The starting design is an antibody Fv modelled against an archaeal ArsR family transcriptional regulator, possibly just one domain of it. The structures and every effect on binding described here come from prediction, not measurement, and are presumably reasonable guesses.

The target sequence: MSRCSKENLEKIKANILRIIYDESPKAISALEIANIEVRDKEFVLKLLREMEMSNLVKNVTNKFSRKSYWAMTDQTYNKYKELL

The starting Fv, with each chain numbered sequentially: VH: EVQLQQSGPELVQPGASVKISCKTSGYSFTWYQMHWVKQSHGKSLEWIGGIQPLLGLTSYKQSFKDKATLTVDKSSSTAYMELNSLTSEDSAVYYCATTPIPYWGQGTLVTVSA VL: DILLTQSPAILSVSPGERVSFSCRASQSVSNYLHWFQQRINGSPRLLIEYASNRKSGIPSRFSGSGSGTDFTLTINSVESEDIADYYCQQKDFDTITFGSGTKLEIK

A model of the two together, with the target as the first chain:
Amino acid sequence: MSRCSKENLEKIKANILRIIYDESPKAISALEIANIEVRDKEFVLKLLREMEMSNLVKNVTNKFSRKSYWAMTDQTYNKYKELL
Amino acid sequence: EVQLQQSGPELVQPGASVKISCKTSGYSFTWYQMHWVKQSHGKSLEWIGGIQPLLGLTSYKQSFKDKATLTVDKSSSTAYMELNSLTSEDSAVYYCATTPIPYWGQGTLVTVSA
Amino acid sequence: DILLTQSPAILSVSPGERVSFSCRASQSVSNYLHWFQQRINGSPRLLIEYASNRKSGIPSRFSGSGSGTDFTLTINSVESEDIADYYCQQKDFDTITFGSGTKLEIK
Repeated sequence: MSRCSKENLEKIKANILRIIYDESPKAISALEIANIEVRDKEFVLKLLREMEMSNLVKNVTNKFSRKSYWAMTDQTYNKYKELL
Repeated sequence: EVQLQQSGPELVQPGASVKISCKTSGYSFTWYQMHWVKQSHGKSLEWIGGIQPLLGLTSYKQSFKDKATLTVDKSSSTAYMELNSLTSEDSAVYYCATTPIPYWGQGTLVTVSA
Repeated sequence: DILLTQSPAILSVSPGERVSFSCRASQSVSNYLHWFQQRINGSPRLLIEYASNRKSGIPSRFSGSGSGTDFTLTINSVESEDIADYYCQQKDFDTITFGSGTKLEIK
């Protein structure tokens, strides 16, 4: 992978993380994040799953919802806030 | 290409401490969680804990909370695990590994002499 | 705490046979169940993620199935290079659990 591609992905992840932080304590859908970032929803969902596995965000989707919803835990929110 | 290079084998006395390093390259260190895993000879894998380098968040298996301490140095892209108060039960190979893409270190053998 | 129970502890088969590895979770983990291979003296290697998604570079003879509490890893036709220990793994948000492992031997 090129250096520019790697740096672009990190910037996109940072933006997604900030969007989720700004929405806290309300969860935000992957579709809404994709609209804000002007990106394909499936691409955003892939990044969200990677970020979930990296302990940065959590899937909090209600089992009856057609949309996936994403949030921070309280612990993650407080740590992110400290870094701002 | 991704590399997770762990520090070399340790032969230590009971009651001592040891600090194992996991130096990384070839991926975004701060965006991947780092985990540590114990494997005693001939036994299964046992998760010790993990650290998220971007946020500094740690989590530990309950049985390791008083045994292991996880830290990172972001500037050198290096993760550390310190094991304290060593006993013969701590003799094992210890691995570092990432998520979501699971790259694994080569393992560090710790031998606690009787 | 989630417990992952793998059975049997040892599978002994002839080359070319189909084998299945079982992993049972003490509570539902949806599809957050992953399979690893560890050859003798090697580090673990991810085979299957999210119950059924084979990783790039993993031979097509490996497949995974299941959801909830019951999961299966299958090797369609065992080859000698498949001699290894096989582990299931569950990852929650901030924690990981490994199964007890199943050793695959070739007769």

The Fv straddles a target helix ending in Met53 and Ser54, and the loop that follows. Heavy Trp31 lies against target Glu10, Lys13, Ala14, Leu17 and Leu56. Heavy Leu54, Leu55 and Leu57, in CDR-H2, span target Leu56 and the helix running through Gln75 to Tyr80. Heavy Gln52, heavy Thr99 and light Lys91 hydrogen bond to the target backbone, while light Phe93 rests on the loop. This is the first baseline, and each step modifies the best design so far.

What happens with heavy Leu55→Arg / light Tyr32→Glu? The variant is a far poorer predicted binder, with no reliable pose. Heavy Leu55 nestles among target Leu56, Thr76 and Tyr80, where a charge is probably unwelcome. Light Tyr32 only grazes target Glu52, but a glutamate there could repel it.

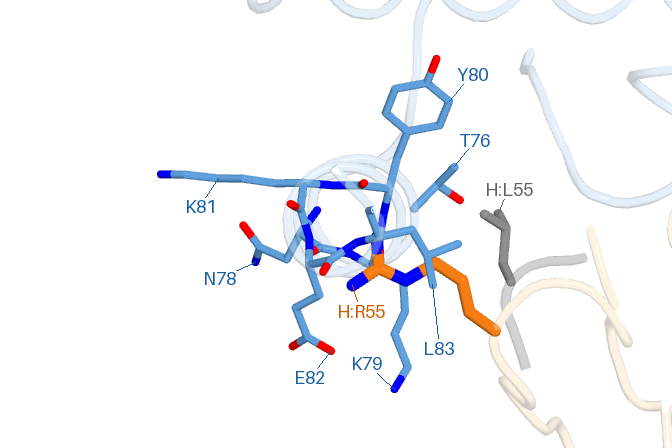
Heavy Leu55→Arg laid onto the baseline's pose near target Thr76, Lys79 and Tyr80, with the old side chain gray, the new one orange and target residues blue. In every panel, a dashed line is a polar contact in that particular model; some don't hold up in repeat predictions, and the text doesn't count them.

How does heavy Leu54→His / heavy Leu57→Val fare? It comes out far behind in the prediction, and cannot be placed with confidence. The leucines cover target Leu56 and target Gln75, Thr76 and Lys79, respectively. Polar histidine may suit its nonpolar neighbour badly, though the two substitutions cannot be separated.

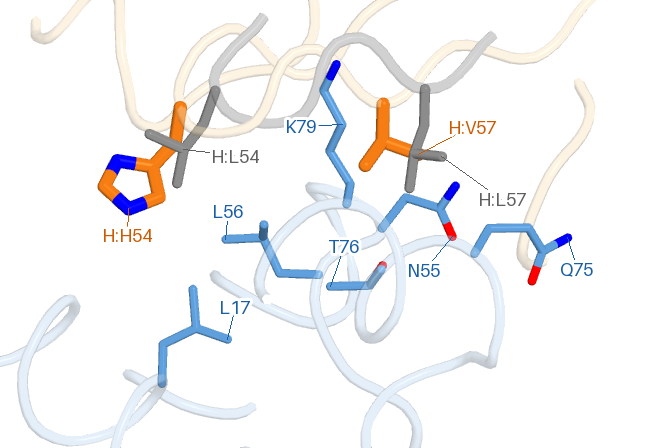
Heavy Leu54→His / heavy Leu57→Val with target Leu56, Gln75, Thr76 and Lys79.

What about heavy Ser28→Pro / heavy Leu55→Met? This is predicted to be very harmful, and no convincing complex emerges. Proline cannot make the serine's hydrogen bond to target Glu10. Methionine is still hydrophobic, but may fit between target Leu56 and Tyr80 less snugly than leucine.

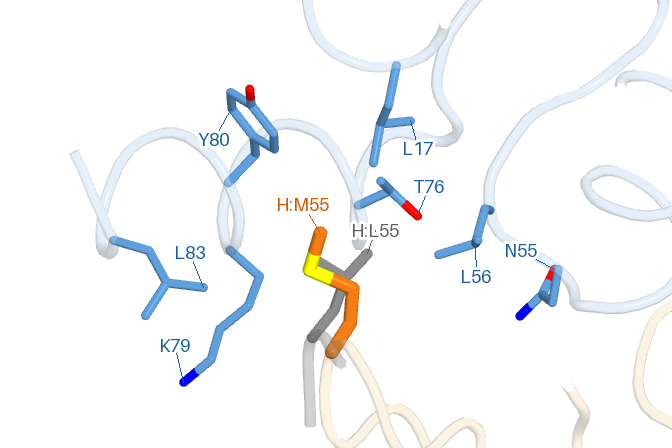
Heavy Leu55→Met with target Leu56, Thr76 and Tyr80.

What does heavy Gln33→Met / heavy Pro100→Thr / light Lys91→His do? It is predicted to be harmless, with no real gain. The methionine keeps contact with target Ser54 and Asn55, and the threonine adds a hydrogen bond to target Ser54. The histidine loses lysine's bond to the target Met53 backbone, so gains and losses may cancel.

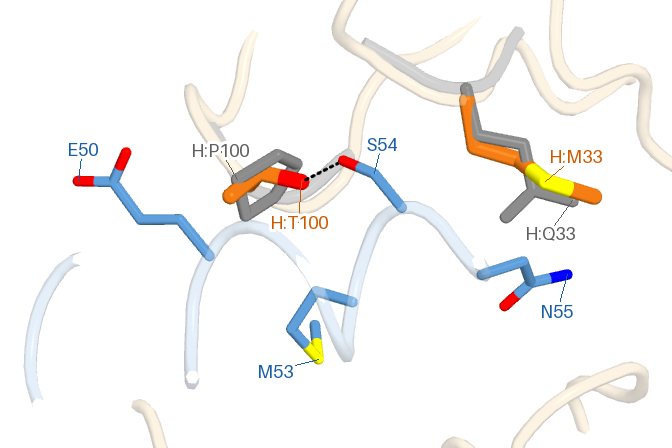
Heavy Pro100→Thr / heavy Gln33→Met with target Glu50, Met53, Ser54 and Asn55.

And heavy Leu54→Ile / light Asp94→Asn? The pair badly underperforms in silico, leaving the pose uncertain. Heavy Leu54 sits against target Leu56, whereas light Asp94 merely brushes target Asn55. Isoleucine's branching near the backbone may be awkward here, but the contacts do not explain so large a drop.

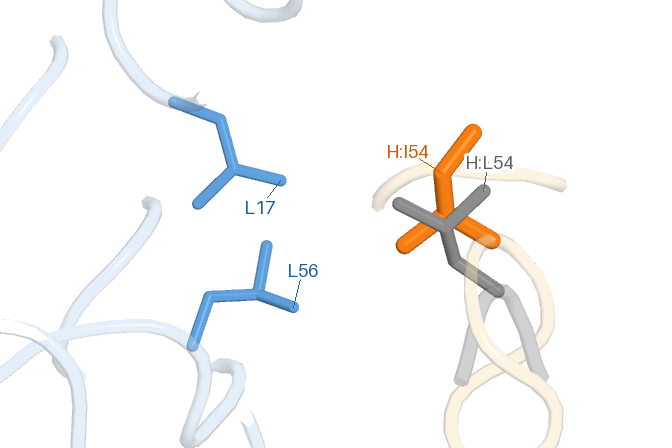
Heavy Leu54→Ile with target Leu17 and Leu56.

What comes of heavy Leu57→Ser / light Asn31→Asp / light Asp94→Glu? It is a better predicted binder and becomes the baseline. Light position 31, previously without a steady partner, now forms a salt bridge with target Arg49, a plausible source of the gain. The serine retains only target Gln75, and the glutamate makes no lasting contact. Heavy Leu54 also picks up target Leu83.

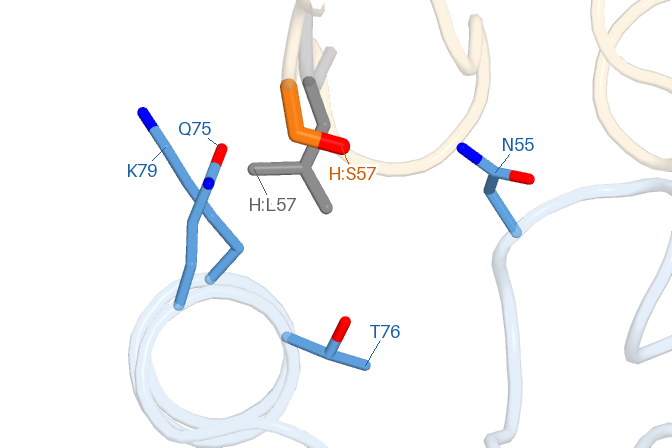
Heavy Leu57→Ser with target Gln75, Thr76 and Lys79.

Where does heavy Gln33→Ile / heavy Leu54→Tyr lead? Predicted binding weakens sharply. The isoleucine still meets target Ser54 and Asn55, and the tyrosine reaches target Tyr80 as well as Leu83, but heavy Gln52 loses contact with target Asn55. The new shapes may unsettle their neighbours; touching more of the target is no guarantee of a better fit.

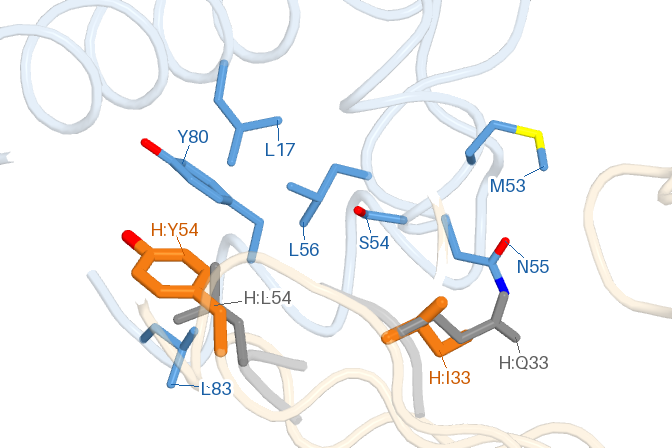
Heavy Gln33→Ile / heavy Leu54→Tyr with target Ser54, Asn55, Tyr80 and Leu83.

How about heavy Gly56→Leu / light Lys91→His / light Ile96→Val? The prediction is about level, so the baseline stays. Neither heavy position 56 nor light position 96 steadily touches the target, before or after. The histidine remains against target Met53 but gives up the hydrogen bond that lysine now makes to target Asn55.

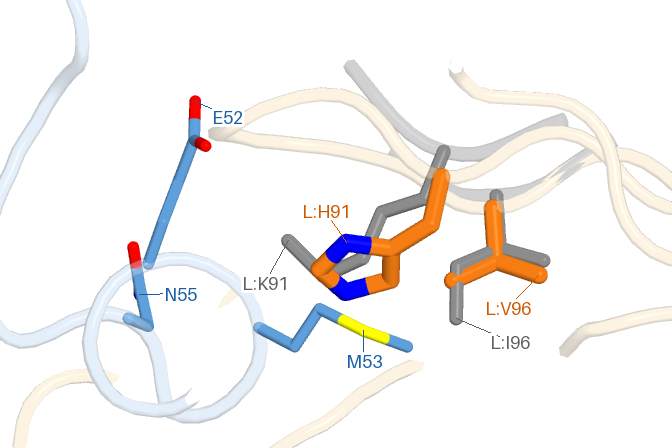
Light Lys91→His / light Ile96→Val with target Glu52, Met53 and Asn55.

What is the effect of heavy Gln33→Met / light Thr95→Val? The pair outperforms the baseline in silico and is carried forward. Methionine meets target Ser54 and Asn55 just as glutamine does, and light position 95 stays clear of the target. A flexible, nonpolar side chain may be easier to bury here, but the contacts offer no clear explanation.

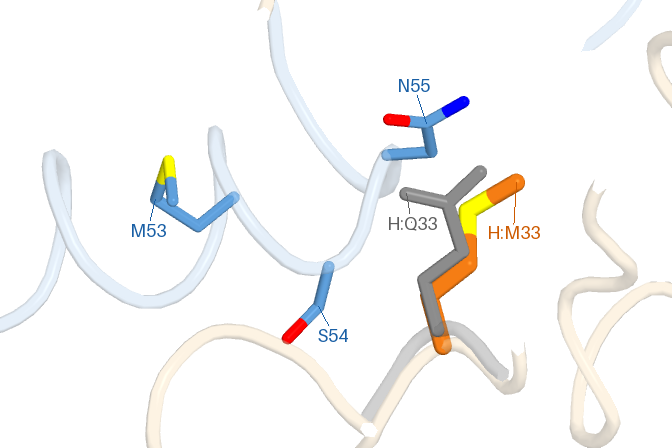
Heavy Gln33→Met with target Met53, Ser54 and Asn55.

What follows from heavy Ser57→Leu / light Lys91→His / light Ile96→Val? Predicted binding is essentially unchanged, and none of them is kept. Serine only skims target Gln75 and Lys79, while leucine settles against these and Thr76. The histidine again forfeits the bond to target Asn55, and the valine has no steady partner.

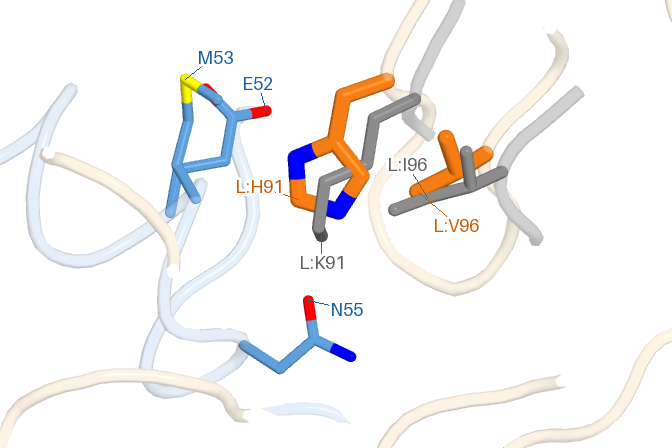
Light Lys91→His / light Ile96→Val near target Glu52, Met53 and Asn55.

And heavy Ser57→Leu / light Ile96→Val on their own? They come out ahead in the prediction and join the baseline. Leucine lies along target Gln75 and Lys79, whose side chains offer nonpolar stretches, while the valine still makes no regular contact. This step differs from the previous one only in keeping light Lys91, so lysine is favored over histidine here, probably for its hydrogen bond.

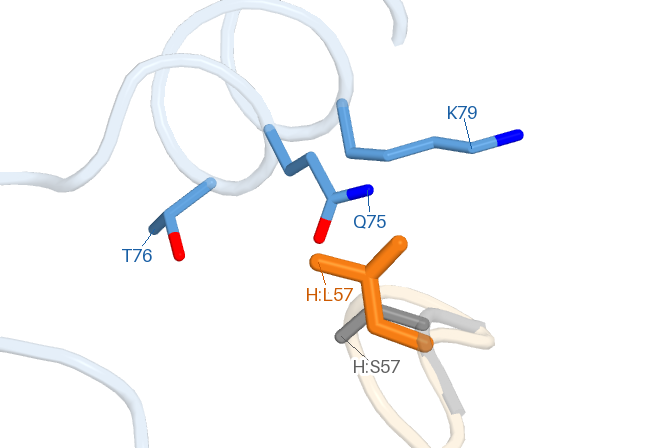
Heavy Ser57→Leu with target Gln75, Thr76 and Lys79.

What does heavy Ser28→Asn / heavy Leu54→Arg bring? It is predicted to be neutral, and the baseline stands. Asparagine preserves the hydrogen bond to target Glu10 and adds some packing there. Arginine trades leucine's firm contact with target Leu83 for glancing ones with target Leu17, Leu56 and Leu83. Its flexibility may let the charge stay in solvent.

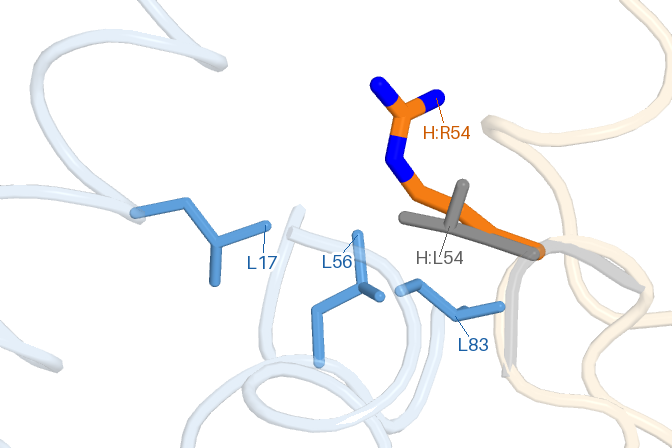
Heavy Leu54→Arg with target Leu17, Leu56 and Leu83.

How does heavy Gln52→Ile / heavy Pro102→Leu compare? It is a poorer predicted binder. Isoleucine still touches target Leu56 but loses glutamine's contact with target Asn55 and its hydrogen bond to the target Ser54 backbone. Heavy Leu55 also lets go of target Thr76 and Lys79. Heavy position 102 has no stable contact either way, which makes the glutamine the likelier loss.

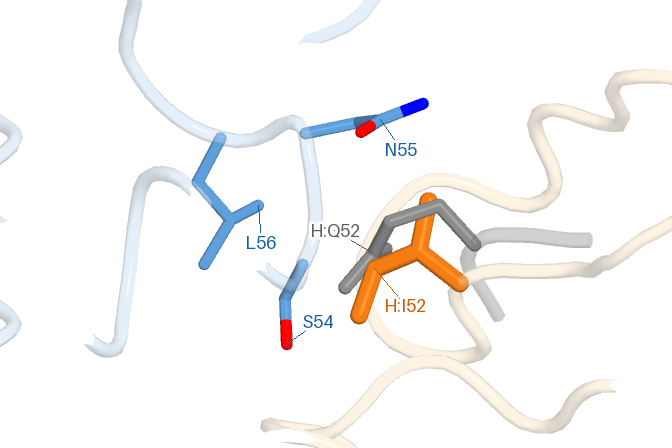
Heavy Gln52→Ile with target Ser54, Asn55 and Leu56.

What of heavy Trp31→His / heavy Gln52→Arg / light Asp31→Tyr? The set is predicted to weaken binding greatly, and yields no trustworthy pose. Histidine is probably too small to cover tryptophan's patch around target Ala14, Leu17 and Leu56. Arginine replaces the glutamine bonded to target Ser54, and tyrosine cannot form the salt bridge to target Arg49. Any of these could contribute.

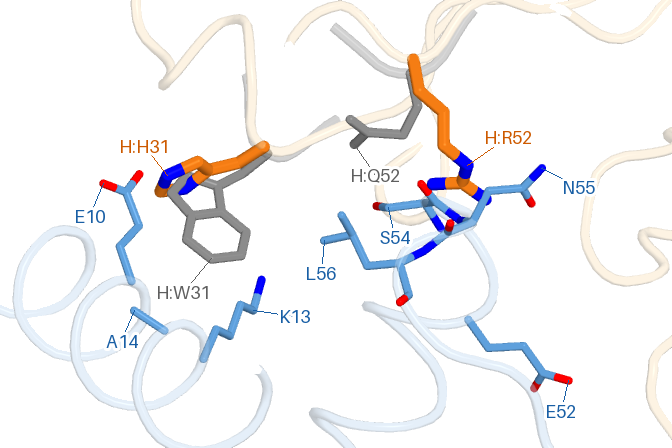
Heavy Trp31→His / heavy Gln52→Arg laid onto the baseline's pose, with target Glu10, Lys13, Ala14, Ser54 and Leu56.

What happens with heavy Leu57→His / light Asp31→Ser? The variant falls behind in the prediction. Histidine keeps target Gln75 and gains a hydrogen bond to the target Asn55 backbone, but leaves target Lys79. Serine abandons target Arg49, and the new bond apparently does not make up for the lost packing and salt bridge.

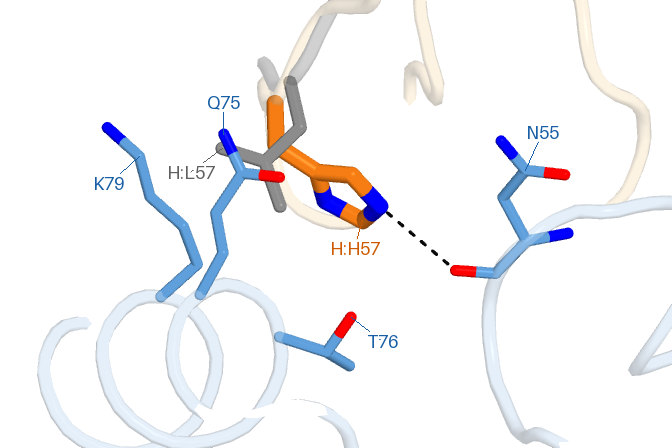
Heavy Leu57→His with target Asn55, Gln75, Thr76 and Lys79.

How does heavy Leu54→Ser / light Phe93→Met turn out? It underperforms in silico. Methionine reproduces phenylalanine's contacts with target Asn55, Lys58 and Thr73, though perhaps less snugly. The small serine scarcely reaches target Leu83, and heavy Leu55 loses target Tyr80, suggesting a looser hydrophobic patch.

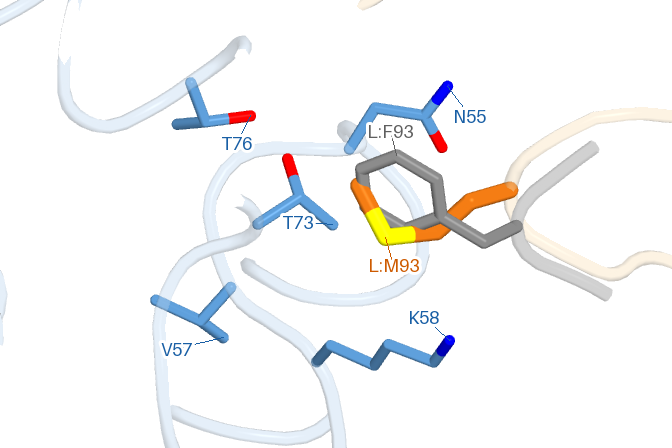
Light Phe93→Met with target Asn55, Lys58 and Thr73.

And heavy Leu57→Gly / light Tyr32→Asn / light Tyr50→Trp? This is predicted to be highly harmful, with no dependable placement on the target. Glycine has no side chain to lay against target Gln75 and Lys79. In the baseline, light Tyr32 hydrogen bonds to target Glu52 and Asn59, and light Tyr50 to the target Arg49 backbone. Asparagine is shorter and tryptophan lacks the hydroxyl, so those bonds may be lost too.

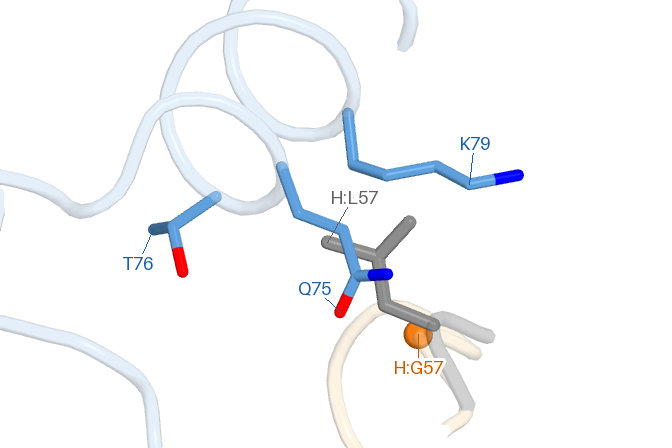
Heavy Leu57→Gly with target Gln75, Thr76 and Lys79.

The best design overall carries heavy Gln33→Met / light Asn31→Asp / light Asp94→Glu / light Thr95→Val / light Ile96→Val, with heavy Leu57 back as it began. It is a far better predicted binder than the start, and its interface is modelled with confidence.

Its sequence: VH: EVQLQQSGPELVQPGASVKISCKTSGYSFTWYMMHWVKQSHGKSLEWIGGIQPLLGLTSYKQSFKDKATLTVDKSSSTAYMELNSLTSEDSAVYYCATTPIPYWGQGTLVTVSA VL: DILLTQSPAILSVSPGERVSFSCRASQSVSDYLHWFQQRINGSPRLLIEYASNRKSGIPSRFSGSGSGTDFTLTINSVESEDIADYYCQQKDFEVVTFGSGTKLEIK

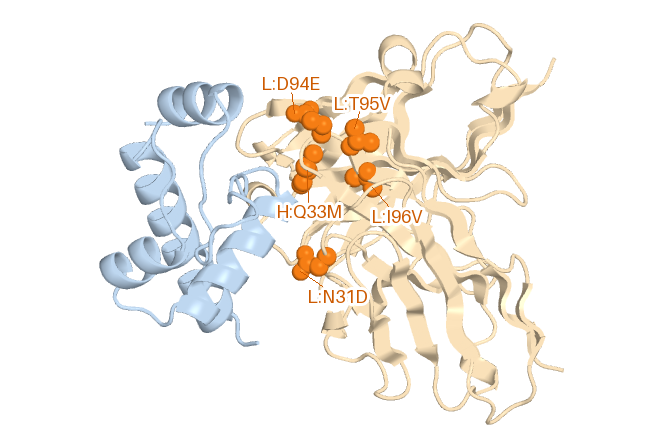
The final complex, with the target pale blue, the binder pale orange and the side chains that differ from the start as orange spheres.

For this target, the predictions favor nonpolar cover around a hydrogen-bonded centre, though most evidence comes from combined substitutions. The cover is a large aromatic at heavy Trp31, over target Ala14, Leu17 and Leu56, and leucines at heavy 54, 55 and 57 along the helix from target Gln75 to Leu83. Heavy Leu55 looks worth keeping, while heavy 57 can accept serine and heavy 54 arginine in some combinations.

At the centre, the predictions favor heavy Gln52 and Thr99 bonding to the target backbone at Ser54 and Met53, light Lys91 bonding to target Asn55, and heavy Met33 and light Phe93 packing alongside. At the edges, they favor an acid at light 31 facing target Arg49, tyrosines at light 32 and 50, and a small hydrogen bond donor at heavy 28 for target Glu10. They argue against shrinking the aromatics, removing these polar partners, charging heavy 55, or placing a ring or a beta-branched side chain at heavy 54.